Researcher: The target is a bacterial ferritin family protein: MKNDLTAVEVIGMGIRSEQDAAAFYGKVSKKVKNPLVRAKFEQLAREEVGHKAMLVAMYQKITGEKNPPQIPGEPDTAEKGGVLIDVEDMEELLNFAIFREQESSRFYSEAASFSKDPSGKRTLEYLAGIERAHEAMLAEEKAAFLRDRDWYLNNDDIQLVGP

The starting binder is a nanobody: QVQLVESGGGLVQAGDSLRLSCAASGLTFSDYDMGWFRQAPGREREFVASIYKNGIRTYGTDSVKGRFAISRDNAKNTMYLQMNSLKPEDTAVYYCAAGSLYFVRLIPDYWGQGTQVTVSS

Folding the sequences together gives this model.
């Protein structure tokens, strides 16, 4: 990889990624009626908002700026317009989520390995670890979805086994 | 020396289709994420579409997603952009890029020289 990414650029990319992740998981949660599953994606969305906040704090510490950072080094139009993934099927959404968490973990691990600030390094290592945990959880969610697609998406009550 | 060479541009009428190609040399194509950008006169370069090395595709707007299709053929070291239902607003120079996707955003390491697409009404 031949990129002259500064610490500010790396943190900015992470901030944008976590914002995109929170929106993505929020969207996935709305595709699901099953309240147990929906709650899992809502929790993921909240956790990604928390990750964004940690990165914003790092950005502010490095730059002295209080406002949301502008991400340097990328075309503004690409970042402003957002990015639409070509995935609508739930299995493909779960595959993308797993892939995204793998890439996030790798990104934060690489960033930590180059960090010269011990506090920043510890934060990035923490984030890398959390993203690995998200990957493992999403693999379990994919397995659950594949076992019973209708239950996963549509079950909205605990079913009583009757008579 | 890495080279990205776009082709397939031209002058067409609204509603027509075009297929752009980007031939890559001097790199291990399967190791790169690829994308298309475009720049109309007097405007900033904008993201059109990208494709990860694993085949996941992304698009810049709903209008593009519904009309354009990005694809790649690793055996031919070539990326494609199929553009359907072209509109005058699609008029631009289209650039191929190769790099790494960080999350959903392509960070180019290499750029092509561009191919002109002109859509008349």
């Amino acid at each position: 990889m031949k990129n002259d990414l500064t610490a500010v650029e790396v943190i900015g990319m992470g901030i944008r990624s976590e914002q995109d992740a929170a929106a993505f998981y929020g969207k996935v949660s709305k595709k699901v009626k099953n309240p147990l599953v929906r709650a899992k994606f809502e929790q993921l969305a909240r956790e990604e908002v928390g990750h964004k906040a940690m990165l914003v704090a790092m950005y502010q510490k490095i730059t002295g700026e209080k406002n949301p950072p502008q991400i340097p080094g990328e075309p503004d139009t690409a970042e402003k317009g957002g990015v639409l993934i070509d995935v609508e099927d739930m299995e493909e959404l779960l595959n993308f989520a797993i892939f995204r968490e793998q890439e996030s973990s790798r990104f934060y691990s690489e960033a930590a390995s180059f960090s010269k600030d011990p506090s920043g390094k510890r934060t990035l290592e923490y984030l890398a670890g959390i993203e690995r945990a998200h990957e493992a959880m999403l693999a379990e969610e994919k397995a659950a979805f594949l076992r019973d697609r209708d239950w996963y998406l549509n079950n909205d009550d605990i079913q009583l086994v009757g008579p | 020396q890495v080279q990205l060479v776009e082709s397939g541009g031209g002058l067409v009428q609204a509603g027509d289709s075009l297929r752009l190609s980007c031939a890559a040399s001097g790199l291990t194509f399967s190791d790169y994420d690829m994308g298309w950008f475009r720049q109309a006169p007097g405007r900033e370069r904008e993201f059109v579409a990208s494709i990860y090395k694993n085949g996941i595709r992304t698009y810049g707007t709903d209008s593009v997603k519904g009309r354009f299709a990005i694809s790649r053929d690793n055996a031919k070291n070539t990326m494609y952009l199929q553009m359907n239902s072209l509109k005058p607003e699609d008029t631009a120079v289209y650039y191929c890029a190769a790099g790494s996707l960080y999350f959903v955003r392509l960070i180019p390491d290499y750029w092509g020289q561009g191919t002109q697409v002109t859509v008349s009404s």

Where do they meet?

Modeller: On target helices and neighbouring loops. The binder's CDR2 covers target Phe96 and Phe99 and forms backbone hydrogen bonds with Leu84 and Asp86. Its CDR3 lies against target Met13 and Ser17, with binder Arg105 salt-bridging target Asp20. Numbering runs sequentially along each chain, without an antibody scheme. Every structure and binding outcome here comes from computation, not measurement.

Researcher: Can the binder mutation Ile107Asn be regarded as beneficial?

Modeller: No, it is predicted to be detrimental. In CDR3, Ile107 rests against target Met13, and with polar asparagine no reliable pose emerges. Losing that hydrophobic contact may be the cost in this setting. The starting design remains the current lead.

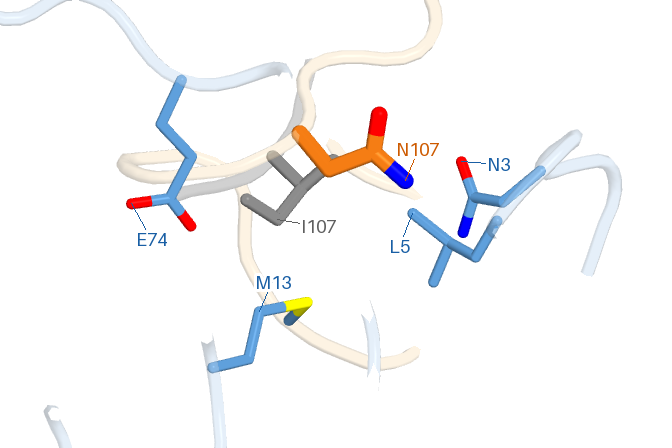
Ile107Asn is overlaid on the earlier pose, with the old side chain gray, the new one orange, and target Asn3, Leu5, Met13 and Glu74 blue. These views use one predicted model apiece and draw its polar contacts as dashes; the text follows the consensus of the predictions, so the two can differ.

Researcher: After Tyr52Ile/Phe103Val, does the binder attach better?

Modeller: No, it is predicted to attach less well. Tyr52 in CDR2 touches target Phe99, while Phe103 in CDR3 meets target Ser17, Arg100 and Ser104. The variant cannot be placed with confidence. Shorter branched side chains may fail to replace the rings, though neither mutation is isolated.

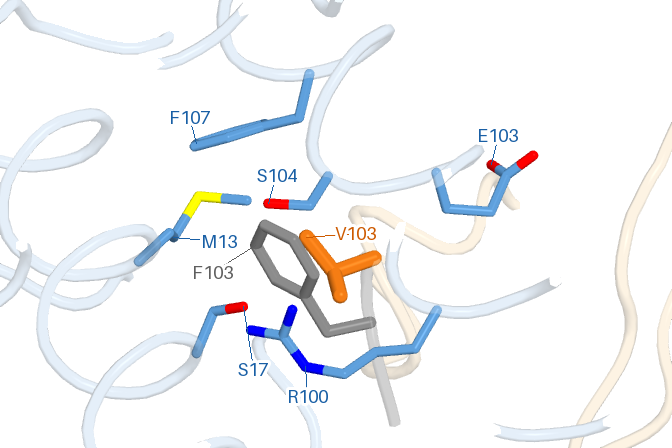
Phe103Val is shown near target Ser17, Arg100 and Ser104.

Researcher: Does Thr58Ile/Val104Trp/Asp109Leu compromise recognition?

Modeller: Yes, predicted recognition is compromised. Binder Thr58 touches target Val83, binder Val104 nestles against target Val83, Ile85 and Phe96, and binder Asp109 only grazes the target's N-terminus. Tryptophan may crowd the space valine fills, but without a dependable pose that is conjecture.

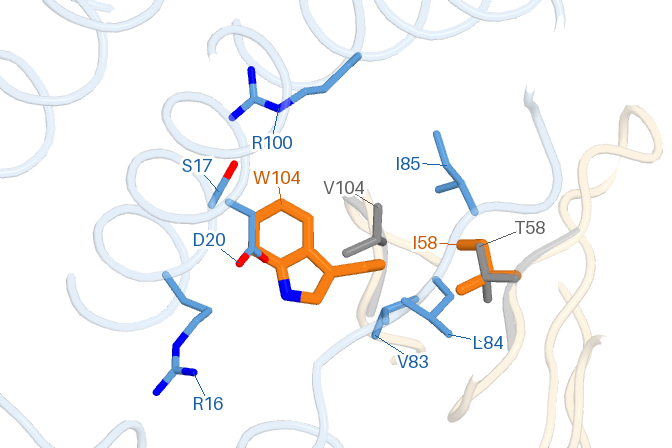
Val104Trp and Thr58Ile are overlaid on the earlier pose near target Asp20, Val83 and Ile85.

Researcher: Is Tyr52Val/Val104Trp harmful or helpful?

Modeller: Harmful, according to the prediction. It removes the ring beside target Phe99 and again adds bulk near target Val83, Ile85 and Phe96. No trustworthy pose results, and either mutation could be responsible.

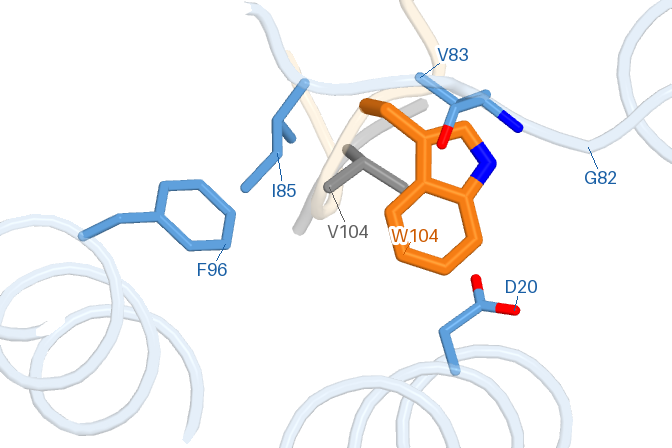
Val104Trp is overlaid on the earlier pose beside target Val83, Ile85 and Phe96.

Researcher: Does Asn54Ile/Tyr59Ala/Ile107Asn leave binding unchanged?

Modeller: No, predicted binding goes up greatly, and this becomes the current lead. In CDR2, Asn54 hardly reaches target Phe99, whereas isoleucine covers both Phe96 and Phe99. Binder Ala59 gives up tyrosine's contact with target Asp86 but keeps the backbone bond to Leu84. Binder Asn107 leaves target Met13 and just brushes Lys2 and Leu5.

The pose shifts, bringing binder Tyr52 onto target Phe96 and binder Ile56 onto target Val87, while binder Lys65 loses its salt bridge to target Glu88. Fuller hydrophobic coverage plausibly explains the gain, although no mutation can claim it alone. Ile107Asn, unfavorable by itself, is carried along.

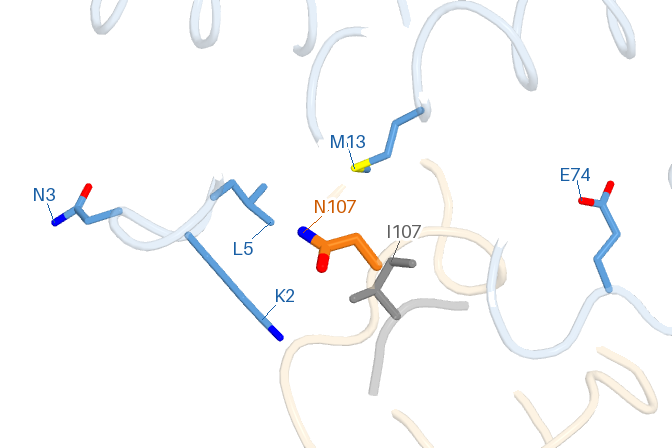
Ile107Asn is shown with target Lys2, Leu5 and Met13.

Researcher: Would swapping the current lead for the Ala59Ser/Leu101Trp design improve our hit?

Modeller: No, a large setback is predicted. Binder Ala59 bonds to target Leu84 through its backbone, which serine could also do, and Leu101 in CDR3 only skims target Glu103. The variant has no convincing pose, and these contacts do not explain the drop.

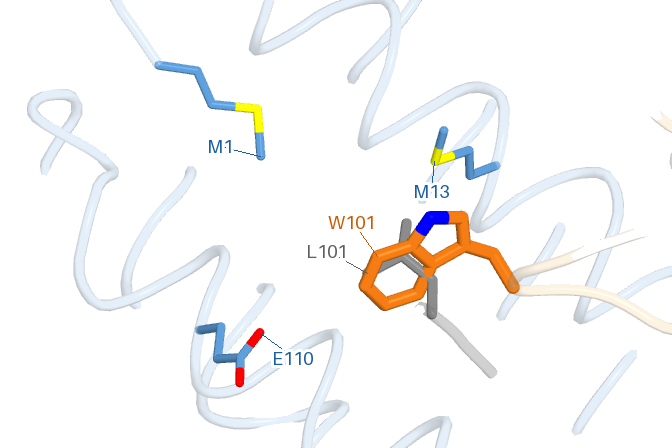
Leu101Trp is shown with target Met1, Met13 and Glu110.

Researcher: Is Asp33His/Phe103Leu beneficial for engaging the target?

Modeller: Yes, it is predicted to be beneficial, and both mutations join the current lead. Asp33 in CDR1 sits near target Glu103, another negative charge; histidine removes that pairing and contacts target Phe99. Binder Phe103 has no stable contact in the shifted pose, whereas leucine reaches target Met13. Relieved repulsion and a better hydrophobic fit may both contribute, despite binder Arg57 losing its backbone bond to target Asp86.

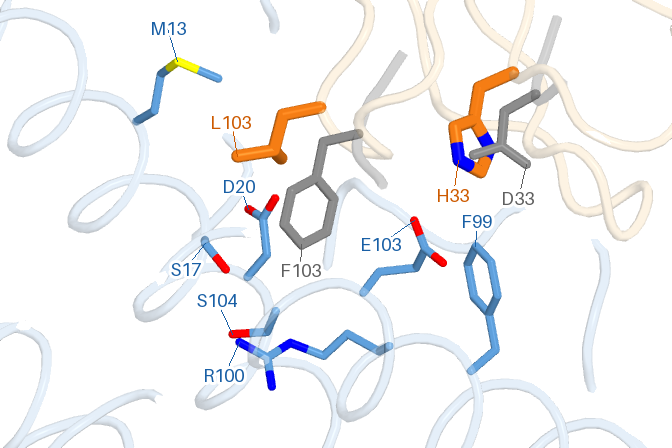
Phe103Leu and Asp33His are shown with target Met13, Phe99 and Glu103.

Researcher: Does the binder attach better after Arg57Lys?

Modeller: Yes, it is predicted to attach better, so the current lead takes on Lys57. In CDR2, arginine makes a salt bridge with target Asp86 and a backbone bond with Ile85. Lysine instead lies against Asp86 and bonds to its backbone, while binder Ala59 regains its backbone bond to target Leu84. Salt bridges are lost elsewhere too, which suggests that a snug fit along this loop matters more than those charge pairs.

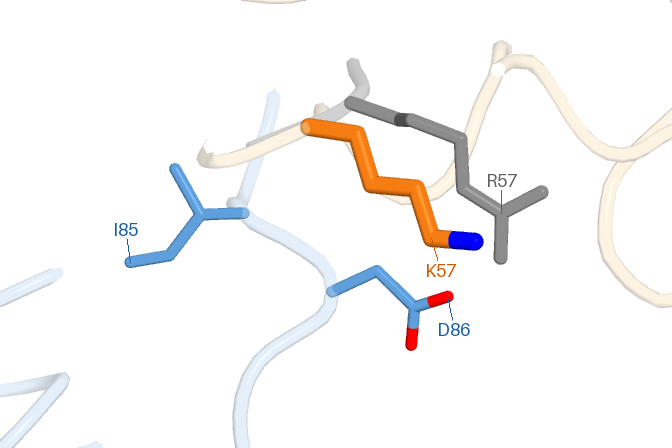
Arg57Lys is shown beside target Ile85 and Asp86.

Researcher: Is recognition compromised by Tyr102Phe/Leu103Asn?

Modeller: Yes, severely, in the prediction. Binder Phe102 keeps tyrosine's contacts with target Glu103 and Ser104 and adds Phe107, but lacks the hydroxyl for hydrogen bonding to Ser17. Binder Asn103 abandons leucine's contacts with target Met13 and Ser17. Framework contacts with target Pro72 also disappear. Both CDR3 mutations could contribute.

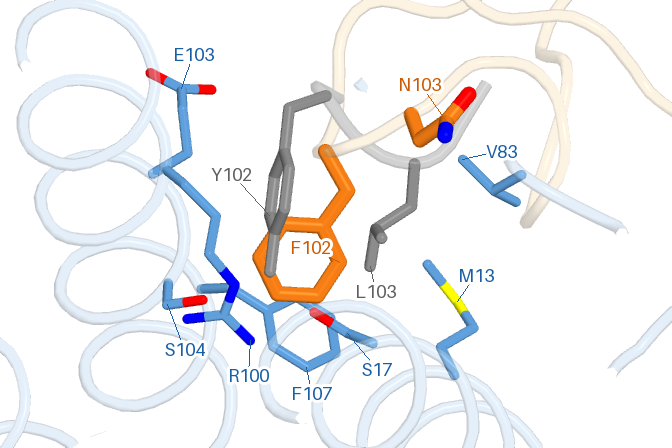
Tyr102Phe and Leu103Asn are shown with target Met13, Ser17, Ser104 and Phe107.

Researcher: Does Lys53Leu/Ala59Leu help or harm?

Modeller: It is expected to be very harmful. Replacing binder Lys53 removes a positive charge near target Arg106, which looks sensible, yet no credible pose emerges. Binder Leu59 might disturb the fit along target Leu84 and Asp86, but size alone is a poor explanation, since the starting design accommodates tyrosine there.

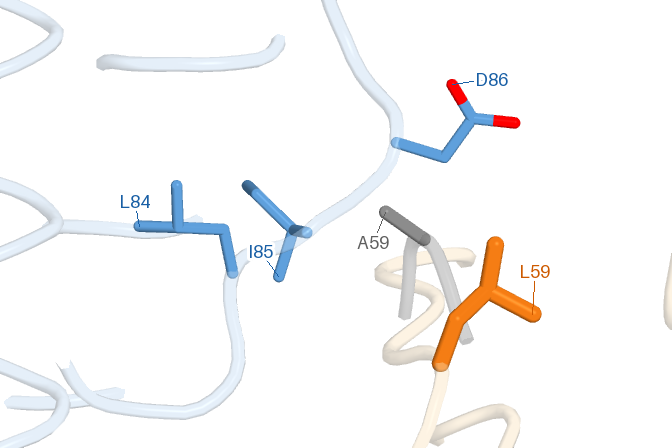
Ala59Leu is overlaid on the earlier pose beside target Leu84, Ile85 and Asp86.

Researcher: Does Leu103Thr leave binding as it is?

Modeller: No, predicted binding goes down. Leucine touches target Met13 and Ser17, while the shorter, more polar threonine finds no lasting partner. The pose shifts, CDR2's backbone bonds slide along the target loop, and binder His33 and Ile54 leave target Phe99. Leucine therefore seems to help position the whole binder.

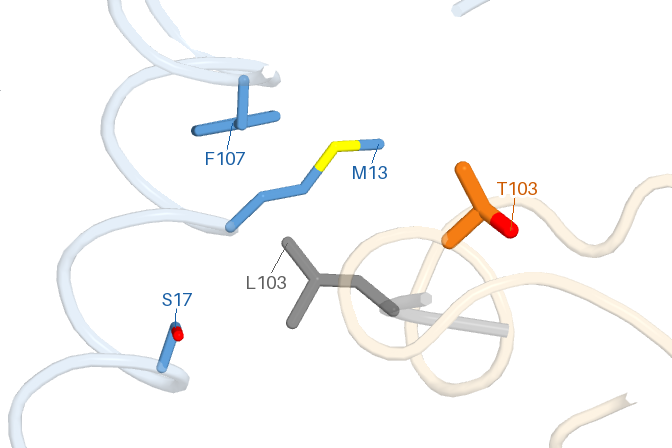
Leu103Thr is shown with target Met13, Ser17 and Phe107.

Researcher: Would the Tyr102Asp design improve on the current lead?

Modeller: No, it is a major predicted setback. Tyrosine hydrogen-bonds to target Ser17 and lies against Glu103 and Ser104; aspartate merely grazes target Lys2 and Met13. The binder moves, losing its framework contacts with target Pro72. A short acid probably cannot fill the ring's place, and target Glu103 may repel it.

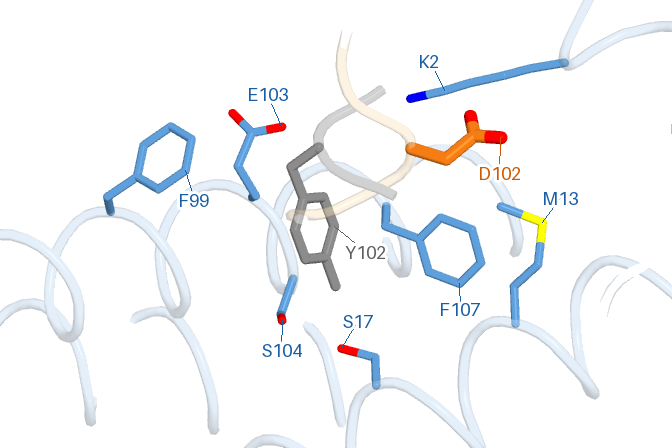
Tyr102Asp is shown with target Lys2, Met13, Ser17 and Glu103.

Researcher: Can Tyr52Val alone be regarded as beneficial?

Modeller: No, it is predicted to be strongly detrimental. Tyrosine spans target Phe96 and Phe99, but valine reaches only Phe99. Nearby, binder Ile56 loses target Ile85, and new contacts elsewhere do not compensate. This aromatic patch appears to need the breadth of a ring.

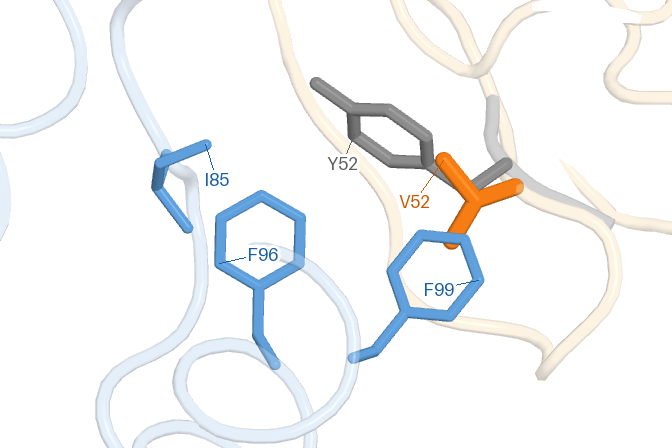
Tyr52Val is shown with target Ile85, Phe96 and Phe99.

Researcher: After Leu103Ala/Arg105His, is attachment better?

Modeller: No, modelled attachment is far weaker. Binder Ala103 loses leucine's hold on target Met13 and Ser17. Binder Arg105 forms salt bridges with target Asp20 and Glu74, whereas the shorter, mostly neutral histidine offers a hydrogen bond to Asp20 while still touching Val83. Lost packing and lost charge pairing may both matter.

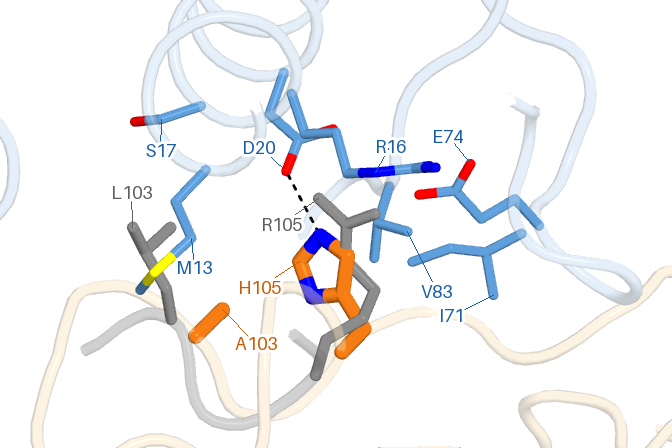
Arg105His and Leu103Ala are shown with target Met13, Ser17, Asp20 and Glu74.

Researcher: Does Ile56Ser/Ala59Met/Tyr102Thr compromise recognition?

Modeller: Yes, predicted recognition suffers badly. Serine removes the hydrophobic side chain against target Ile85, Val87 and Phe96, methionine adds length beside target Asp86, and threonine replaces the tyrosine that reaches target Ser17. With no reliable pose and simultaneous mutations, the blame cannot be divided.

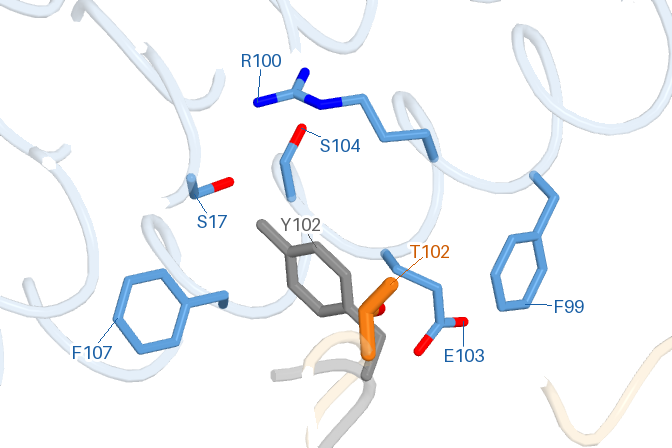
Tyr102Thr is overlaid on the earlier pose near target Ser17, Glu103 and Ser104.

Researcher: Is Leu101Asp/Tyr102Trp harmful or helpful?

Modeller: Very harmful, by prediction. Binder Leu101 makes only glancing contacts, but aspartate puts a negative charge near target Glu110. Binder Trp102 spreads over target Phe99, Arg100, Glu103 and Ser104, yet loses the hydrogen bond to Ser17. Repulsion, the missing bond or both may outweigh the wider contact.

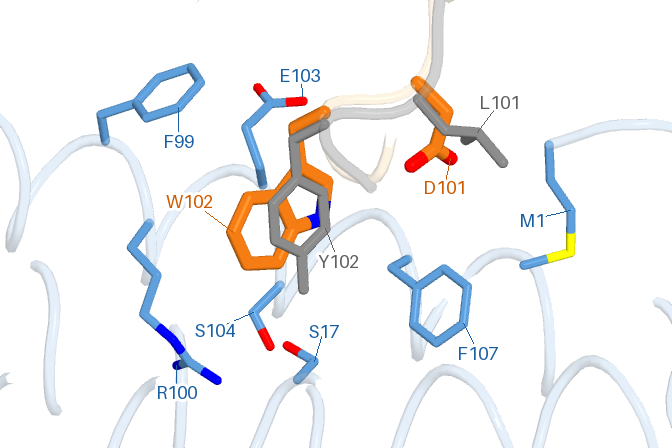
Tyr102Trp and Leu101Asp are shown with target Ser17, Phe99, Arg100 and Glu103.

Researcher: Which design is best overall?

Modeller: The one carrying Asp33His/Asn54Ile/Arg57Lys/Tyr59Ala/Phe103Leu/Ile107Asn. Its interface is confidently modelled, and it is predicted to bind far better than the start. Its sequence is: QVQLVESGGGLVQAGDSLRLSCAASGLTFSDYHMGWFRQAPGREREFVASIYKIGIKTAGTDSVKGRFAISRDNAKNTMYLQMNSLKPEDTAVYYCAAGSLYLVRLNPDYWGQGTQVTVSS

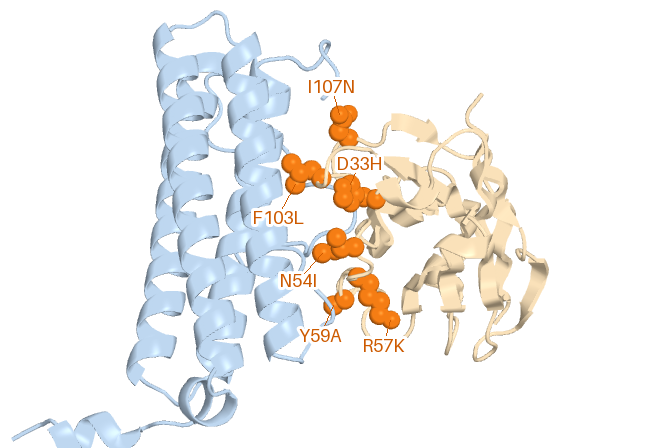
The final complex shows the target in pale blue and the binder in pale orange, with side chains that differ from the start as orange spheres.

Researcher: What does this target want from a binder?

Modeller: The predictions favor covering target Phe96 and Phe99 with an aromatic ring at binder position 52, supported by hydrophobic Ile54 and Ile56 and by His33. They favor backbone pairing with target Leu84 and Asp86, supplied by binder Ala59 and Lys57. In CDR3, they favor Tyr102 for its ring and its hydrogen bond to target Ser17, Leu103 for packing against target Met13, and positive Arg105 facing target Asp20 and Glu74. Single mutations support the choices at binder positions 52, 57, 102 and 103; the rest are inferred from combinations.

They argue against shrinking binder Tyr52 or Tyr102 and against small or polar residues at 103. Less certainly, they discourage tryptophan at binder position 104 and acidic side chains near target Glu103 or Glu110.